The binder, an antibody Fv, covered a mostly helical surface of the RNA polymerase sigma factor sigV from Kurthia zopfii. A helix near the target's C-terminus offered aliphatic side chains mixed with charged ones, and a neighboring helix added a pair of phenylalanines. Nothing was tested at the bench: all structures and effects on binding were computed.

Target: MMRKKQEKIFIEFIDQYKKRFYLLALTYTKNEQDALDVVQESLSKAWKSFPTLKDHSQLKSWFFQILVRTAIDFLRKQKKICLMEDDQIEYFSPNQVDTYTNIDLHTALNNLPYQFSEIIILRFFEDFKIEDIANILDIPLSTAKSRLYRALKLLKIELVEEAANHE

Starting design: VH: EVKLEESGGGLVQPGGSMKLSCAASGFDSFINFMDWVRQSPEKGLEWVAEIIFGLGFSATNYAESVKGRFTISRDDSRSVVYLQMNNLKPEDTGIYYCTGISFVYWGQGTTLTVSS VL: DIVLTQSPASLAVSLGQRATISCRASESLDEDGISWLNWFQQKAGQPPKFLIYAASNLLSGVPARFSGSGSGTDFSLIIHPVEEDDTAVYFCQQTRDITATFGGGTKLEIK

Numbering ran sequentially along each chain, without an antibody numbering scheme. Heavy-chain Phe33 lay against target Leu152, Leu155, Lys156 and Leu159, and light-chain Trp36 against target Lys153, Leu154 and Ile157. Heavy-chain Glu50 and light-chain Glu31 and Asp32 formed salt bridges with target Lys156, Lys153 and Arg150, respectively. Each trial was made from, and compared with, the best design so far, called the baseline.

Trial 1 combined heavy-chain S29N with light-chain R96V. Ser29 had grazed target Leu159, and the Arg96 backbone had hydrogen-bonded to target Tyr149 and Lys153. Predicted stability was essentially unchanged, and the baseline stood. Asn29 skimmed target Leu105, while Val96 kept the bonds, presumably because they did not require arginine's side chain.

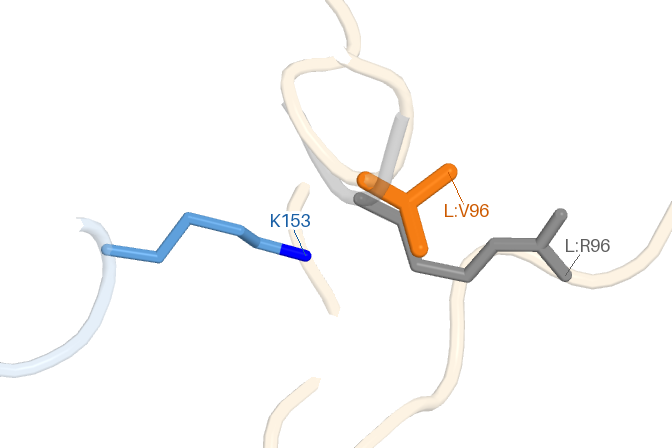
Light-chain R96V beside target Lys153, with the old side chain gray, the new one orange and the target blue. Only one of the repeated predictions is pictured each time, with dashes for its possible hydrogen bonds; the text follows the consensus of the predictions, so the two can differ.

Trial 2 paired light-chain R96V with heavy-chain F30K, replacing a ring that had rested on target Leu105 and Phe125. The pair was predicted neither to stabilize nor to destabilize the complex. Val96 again kept the backbone bonds, and Lys30 only brushed Leu105, suggesting that the ring's packing was dispensable here.

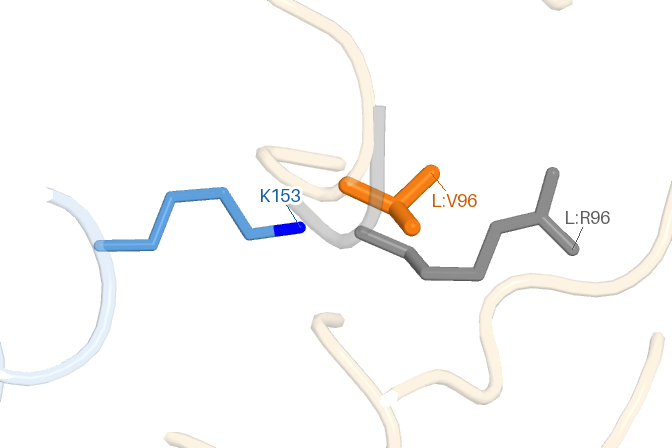
Light-chain R96V with target Lys153.

Trial 3 introduced heavy-chain G56F and light-chain Y53D. Gly56 had just reached target Asp127, whereas Tyr53, a framework residue, had covered target Ile157, Val160 and Glu161 and hydrogen-bonded to that glutamate. The mutations were predicted to destabilize the complex greatly. No reliable binding arrangement emerged, but aspartate would plausibly both forfeit the packing and repel Glu161. The bulk of Phe56 may also have interfered.

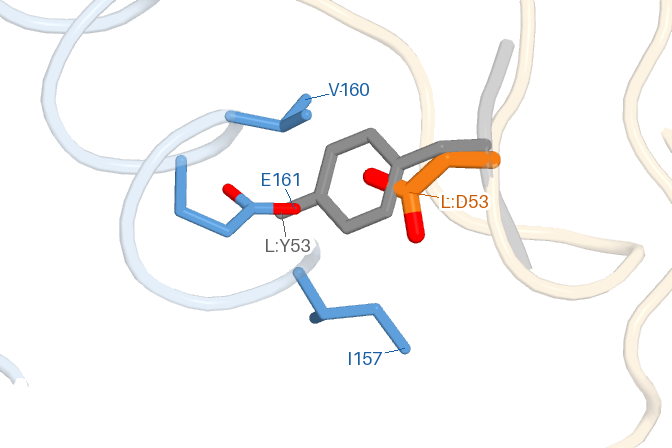
Light-chain Y53D with target Ile157, Val160 and Glu161.

In trial 4, light-chain Y53G removed the same ring, and heavy-chain V104T altered a CDR-H3 contact with target Val160. Severe destabilization was predicted, and the antibody could not be placed with confidence. Glycine carries no charge, so lost tyrosine contacts offered an explanation common to both trials, although neither isolated that position.

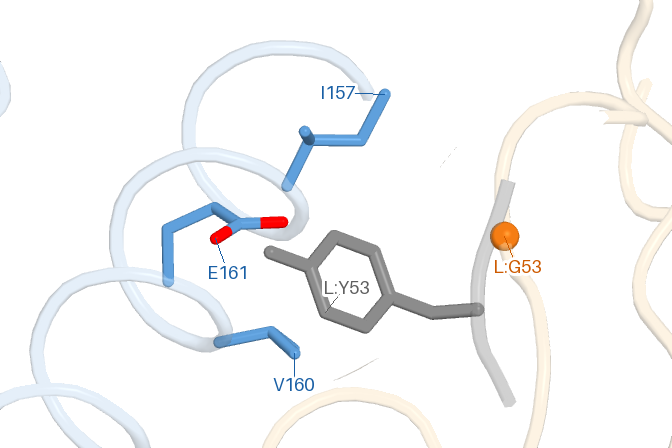
Light-chain Y53G with target Ile157, Val160 and Glu161.

Trial 5 made light-chain N57K/R96V. Asn57, in CDR-L2, had lacked any lasting contact, and Arg96 had its backbone bonds to target Tyr149 and Lys153. This pair was predicted to stabilize the complex and became the baseline. Lys57 formed a salt bridge with target Glu161, while Val96 retained the bond to Lys153. The new charge pair was a plausible cause, since R96V had brought no gain with other partners, but N57K was never tried alone.

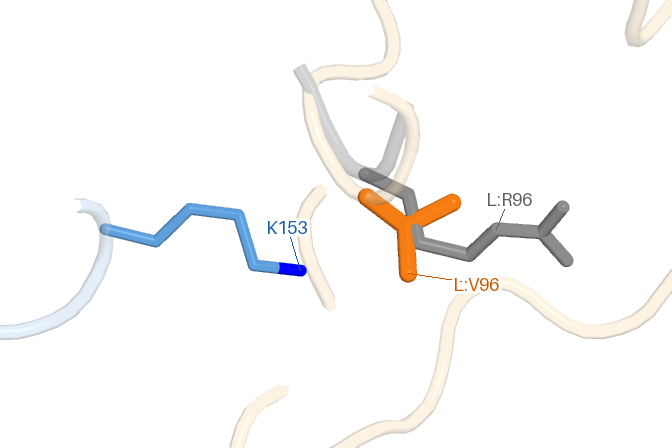
Light-chain R96V next to target Lys153.

Trial 6 exchanged isomers through heavy-chain I101L and light-chain I34L. Ile101 had leaned on target Leu159 and Ala163, and Ile34 had lightly touched target Leu154 and Ile157. The complex was predicted to be about as stable as before. The antibody shifted: Leu101 grazed target Lys156 and Val160, Leu34 met target Phe116, and light-chain Tyr53 let go of Glu161. Gains and losses may have canceled.

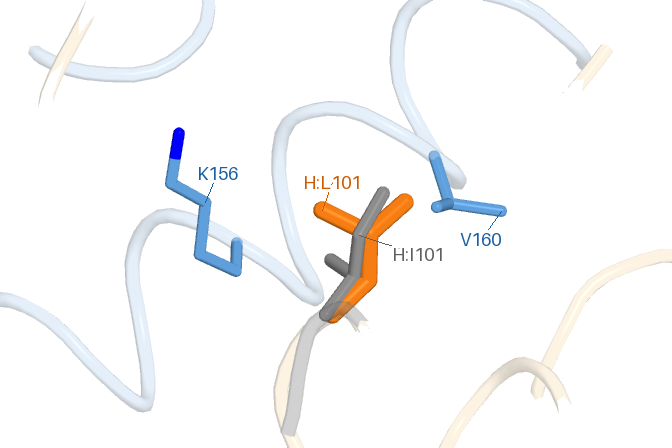
Heavy-chain I101L with target Lys156 and Val160, the old binder superimposed on the new pose.

Trial 7 joined heavy-chain F30P to light-chain S60R. In this baseline Phe30 had contacted target Asp104, Leu105 and Leu155, while Ser60 had sat against target Ala164 and hydrogen-bonded to its backbone. The prediction was a less stable complex. Pro30 kept only Leu105, and Arg60 lay against target Ala164 and Asn165 without the hydrogen bond. Proline's rigid backbone or arginine's size could have been responsible.

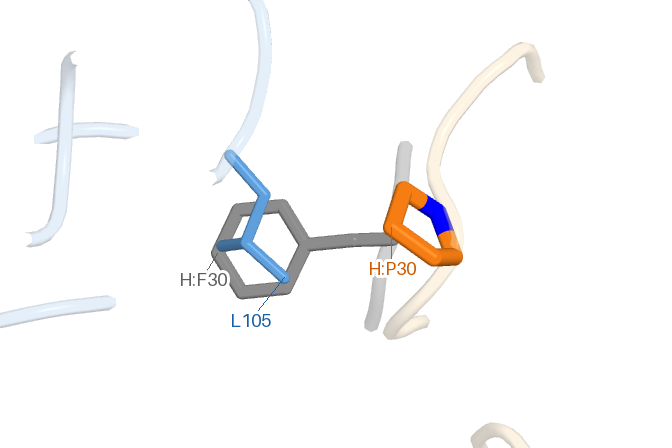
Heavy-chain F30P with target Leu105, the old binder superimposed on the new pose.

Trial 8 brought heavy-chain F33Y and light-chain I98P. Phe33 had nestled against target Leu152, Lys156 and Leu159, and Ile98 against target Tyr149. Together they were predicted to destabilize the complex strongly. The antibody sat differently, with Tyr33 bonding to the Tyr149 backbone and contacting Tyr149, Leu152 and Lys153, while Pro98 still met Tyr149. The added hydroxyl may have suited the original, largely nonpolar site poorly, though proline could also have distorted CDR-L3.

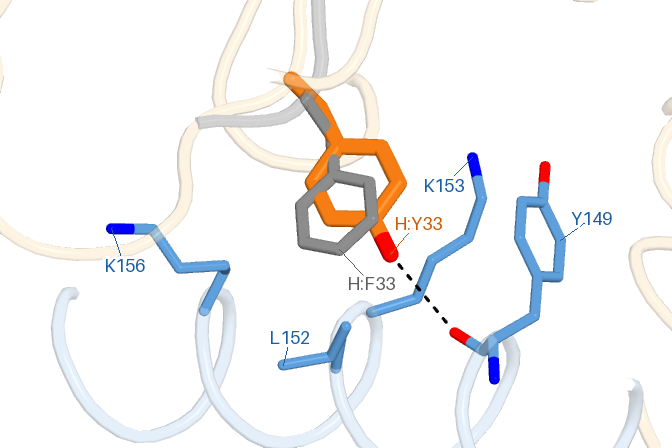
Heavy-chain F33Y with target Tyr149, Leu152, Lys153 and Lys156, the old binder superimposed on the new pose.

Trial 9 made heavy-chain F57G/I101K. Phe57, in CDR-H2, had lain on target Arg123 and Phe124, and Ile101 on target Leu159 and Ala163. A large stabilization was predicted, and both mutations entered the baseline. Gly57 made a main-chain hydrogen bond with the Phe124 backbone, and Lys101 still touched Leu159, as lysine's hydrocarbon stem can. Heavy-chain Phe30 gained target His106 and Leu109, and heavy-chain Ile31 gained Phe125. Glycine may have let its loop settle closer, but the two contributions were not separated.

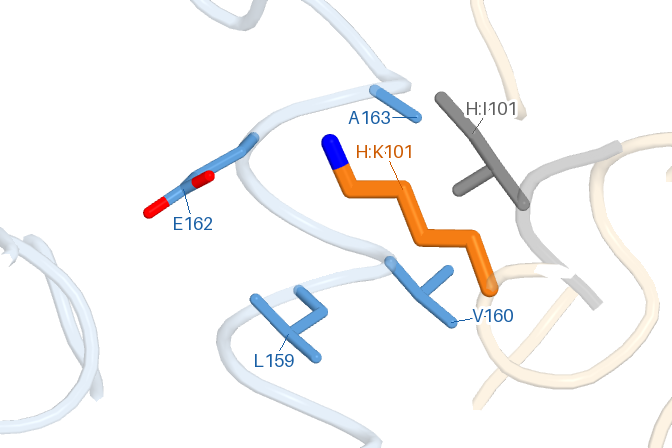
Heavy-chain I101K with target Leu159, Val160, Glu162 and Ala163.

Trial 10 combined heavy-chain F30L with light-chain D97N. Phe30 had contacted target His106, Leu109 and Phe125, and the Asp97 backbone had bonded to target Tyr149. Predicted stability hardly moved. Leu30 retained His106 and Phe125, while Asn97 only skimmed Tyr149. Again, an aromatic ring seemed optional at position 30.

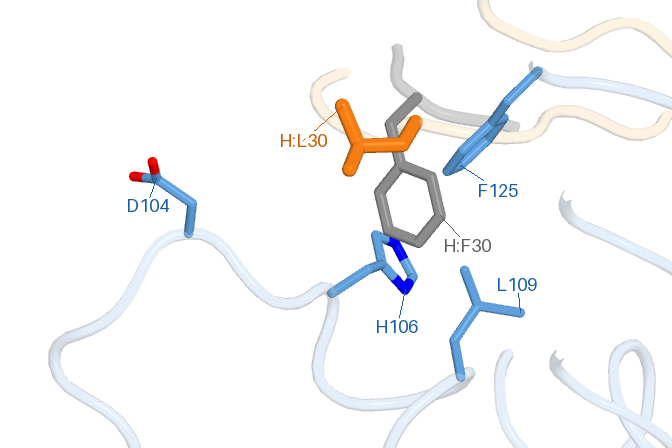
Heavy-chain F30L with target Asp104, His106, Leu109 and Phe125.

Trial 11 introduced heavy-chain G54S/G57N. Gly54 had brushed target Phe124, and Gly57 had bonded to its backbone. These mutations were predicted to destabilize the complex. Ser54 hydrogen-bonded to the Phe124 backbone and Asn57 to target Arg123 and Asp127, but heavy-chain Leu55 lost its backbone bond to Phe124, and both it and heavy-chain Ile31 lost Phe125. The new polar contacts apparently did not repay the disturbed fit.

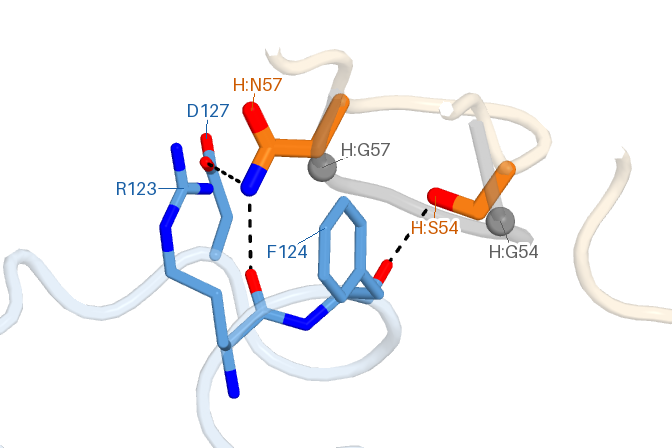
Heavy-chain G54S/G57N with target Arg123, Phe124 and Asp127.

Trial 12 paired heavy-chain D28E with light-chain S60G. Asp28 had hydrogen-bonded to target His106, and Ser60 had rested on target Ala164. No appreciable change in stability was predicted. Glu28 found no steady partner, while the Gly60 backbone bonded to that of Ala164, perhaps in compensation.

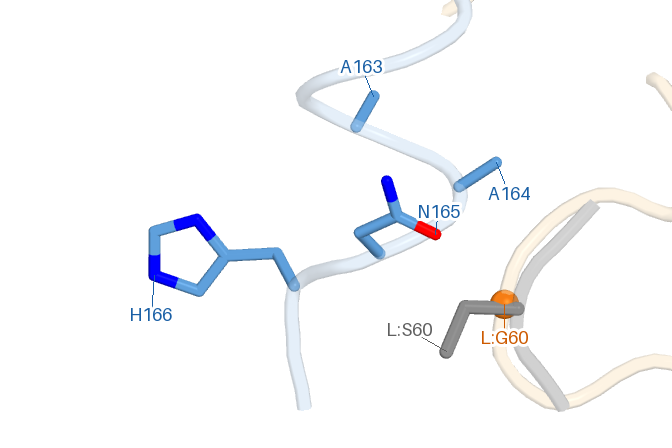
Light-chain S60G with target Ala163, Ala164, Asn165 and His166.

Trial 13 made light-chain L59Y/S60I, where Leu59 had grazed target Ala164 and Ser60 had lain against it. The pair was predicted to destabilize the complex severely. Without a dependable structure the cause stayed uncertain, though larger side chains may have crowded the end of the helix.

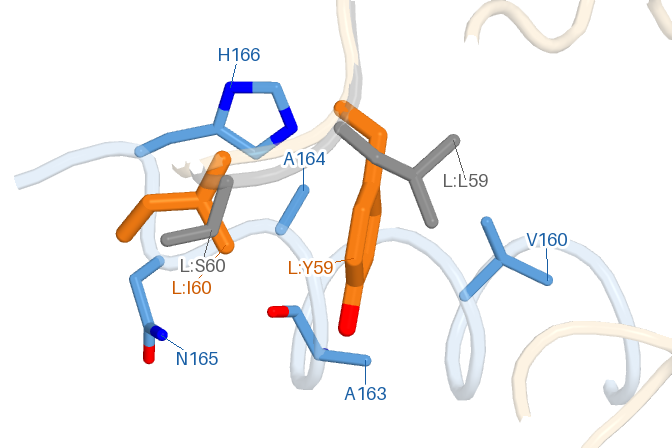
Light-chain L59Y/S60I with target Val160, Ala163, Ala164, Asn165 and His166, the variant superimposed on the earlier pose.

Trial 14 combined heavy-chain L55I with light-chain I98V. Leu55 had touched target Phe125 and bonded through its backbone to Phe124, and Ile98 had made both kinds of contact with target Tyr149. The predicted effect was about neutral. Both replacements preserved those contacts, suggesting that similar aliphatic side chains served equally well.

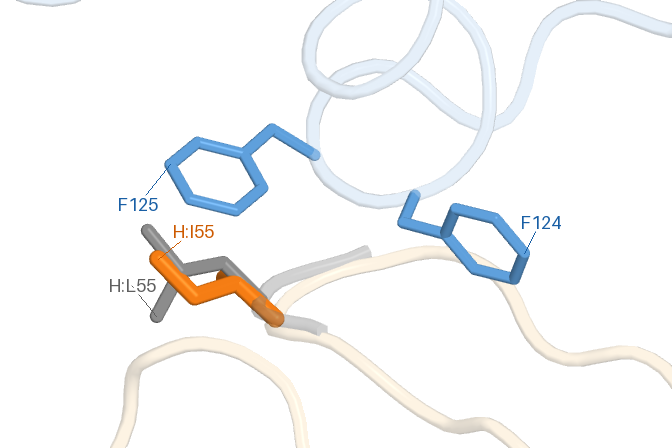
Heavy-chain L55I with target Phe124 and Phe125.

Trial 15 introduced heavy-chain G54E and light-chain L59D, at residues that had lightly touched target Phe124 and Ala164, respectively. A far less stable complex was predicted. No trustworthy contacts were available to explain it, although carboxylates are costly to strip of water beside nonpolar surfaces.

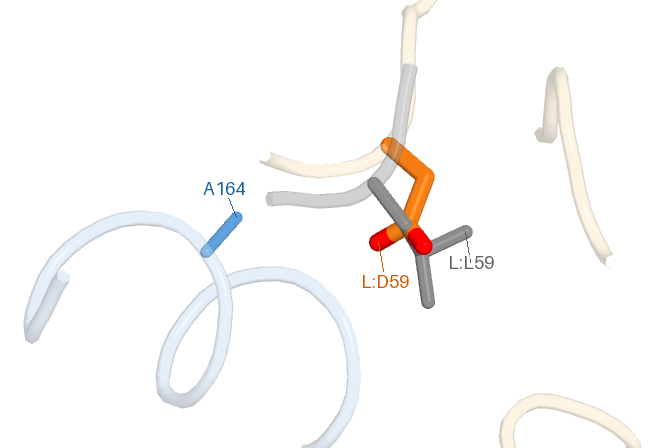
Light-chain L59D with target Ala164.

The best design overall came from trial 9 and carried heavy-chain F57G/I101K and light-chain N57K/R96V. Its interface was modelled with confidence, and its complex was predicted to be far more stable than the starting one.

Final design: VH: EVKLEESGGGLVQPGGSMKLSCAASGFDSFINFMDWVRQSPEKGLEWVAEIIFGLGGSATNYAESVKGRFTISRDDSRSVVYLQMNNLKPEDTGIYYCTGKSFVYWGQGTTLTVSS VL: DIVLTQSPASLAVSLGQRATISCRASESLDEDGISWLNWFQQKAGQPPKFLIYAASKLLSGVPARFSGSGSGTDFSLIIHPVEEDDTAVYFCQQTVDITATFGGGTKLEIK

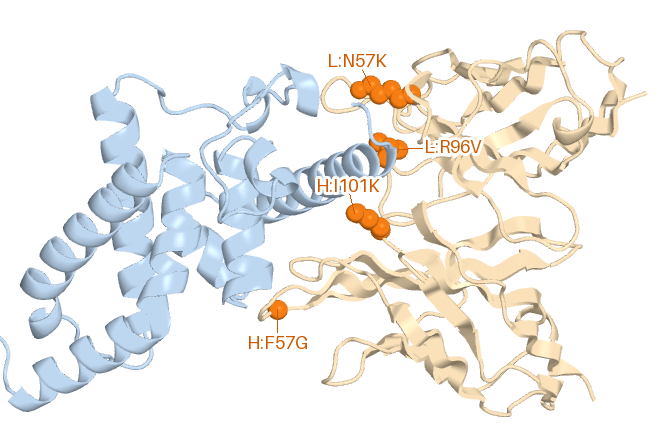
The whole final complex, with the target pale blue, the binder pale orange and side chains that differ from the start as orange spheres.

The predictions favored a binder that laid aromatic rings along the target's C-terminal helix, through heavy-chain Phe33 and light-chain Trp36 and Tyr53. Complementary charges surrounded them: heavy-chain Glu50 and light-chain Glu31 and Asp32 faced target Lys156, Lys153 and Arg150, and light-chain Lys57 faced Glu161. Trp36 and the three acids were never varied, so their roles rested on modelled contacts alone. At target Phe124 and Phe125, the favored CDR-H2 bonded through its backbone, with glycines at heavy-chain 54, 56 and 57 and an aliphatic residue at 55. Heavy-chain Lys101 suited target Leu159, and isoleucine or valine at light-chain 98 suited Tyr149.

The changes to avoid, all inferred from paired mutations, were removing light-chain Tyr53, adding a hydroxyl to heavy-chain Phe33, giving side chains to the CDR-H2 glycines, placing proline at heavy-chain 30 or light-chain 98, and putting extra bulk or charge at light-chain 59 and 60.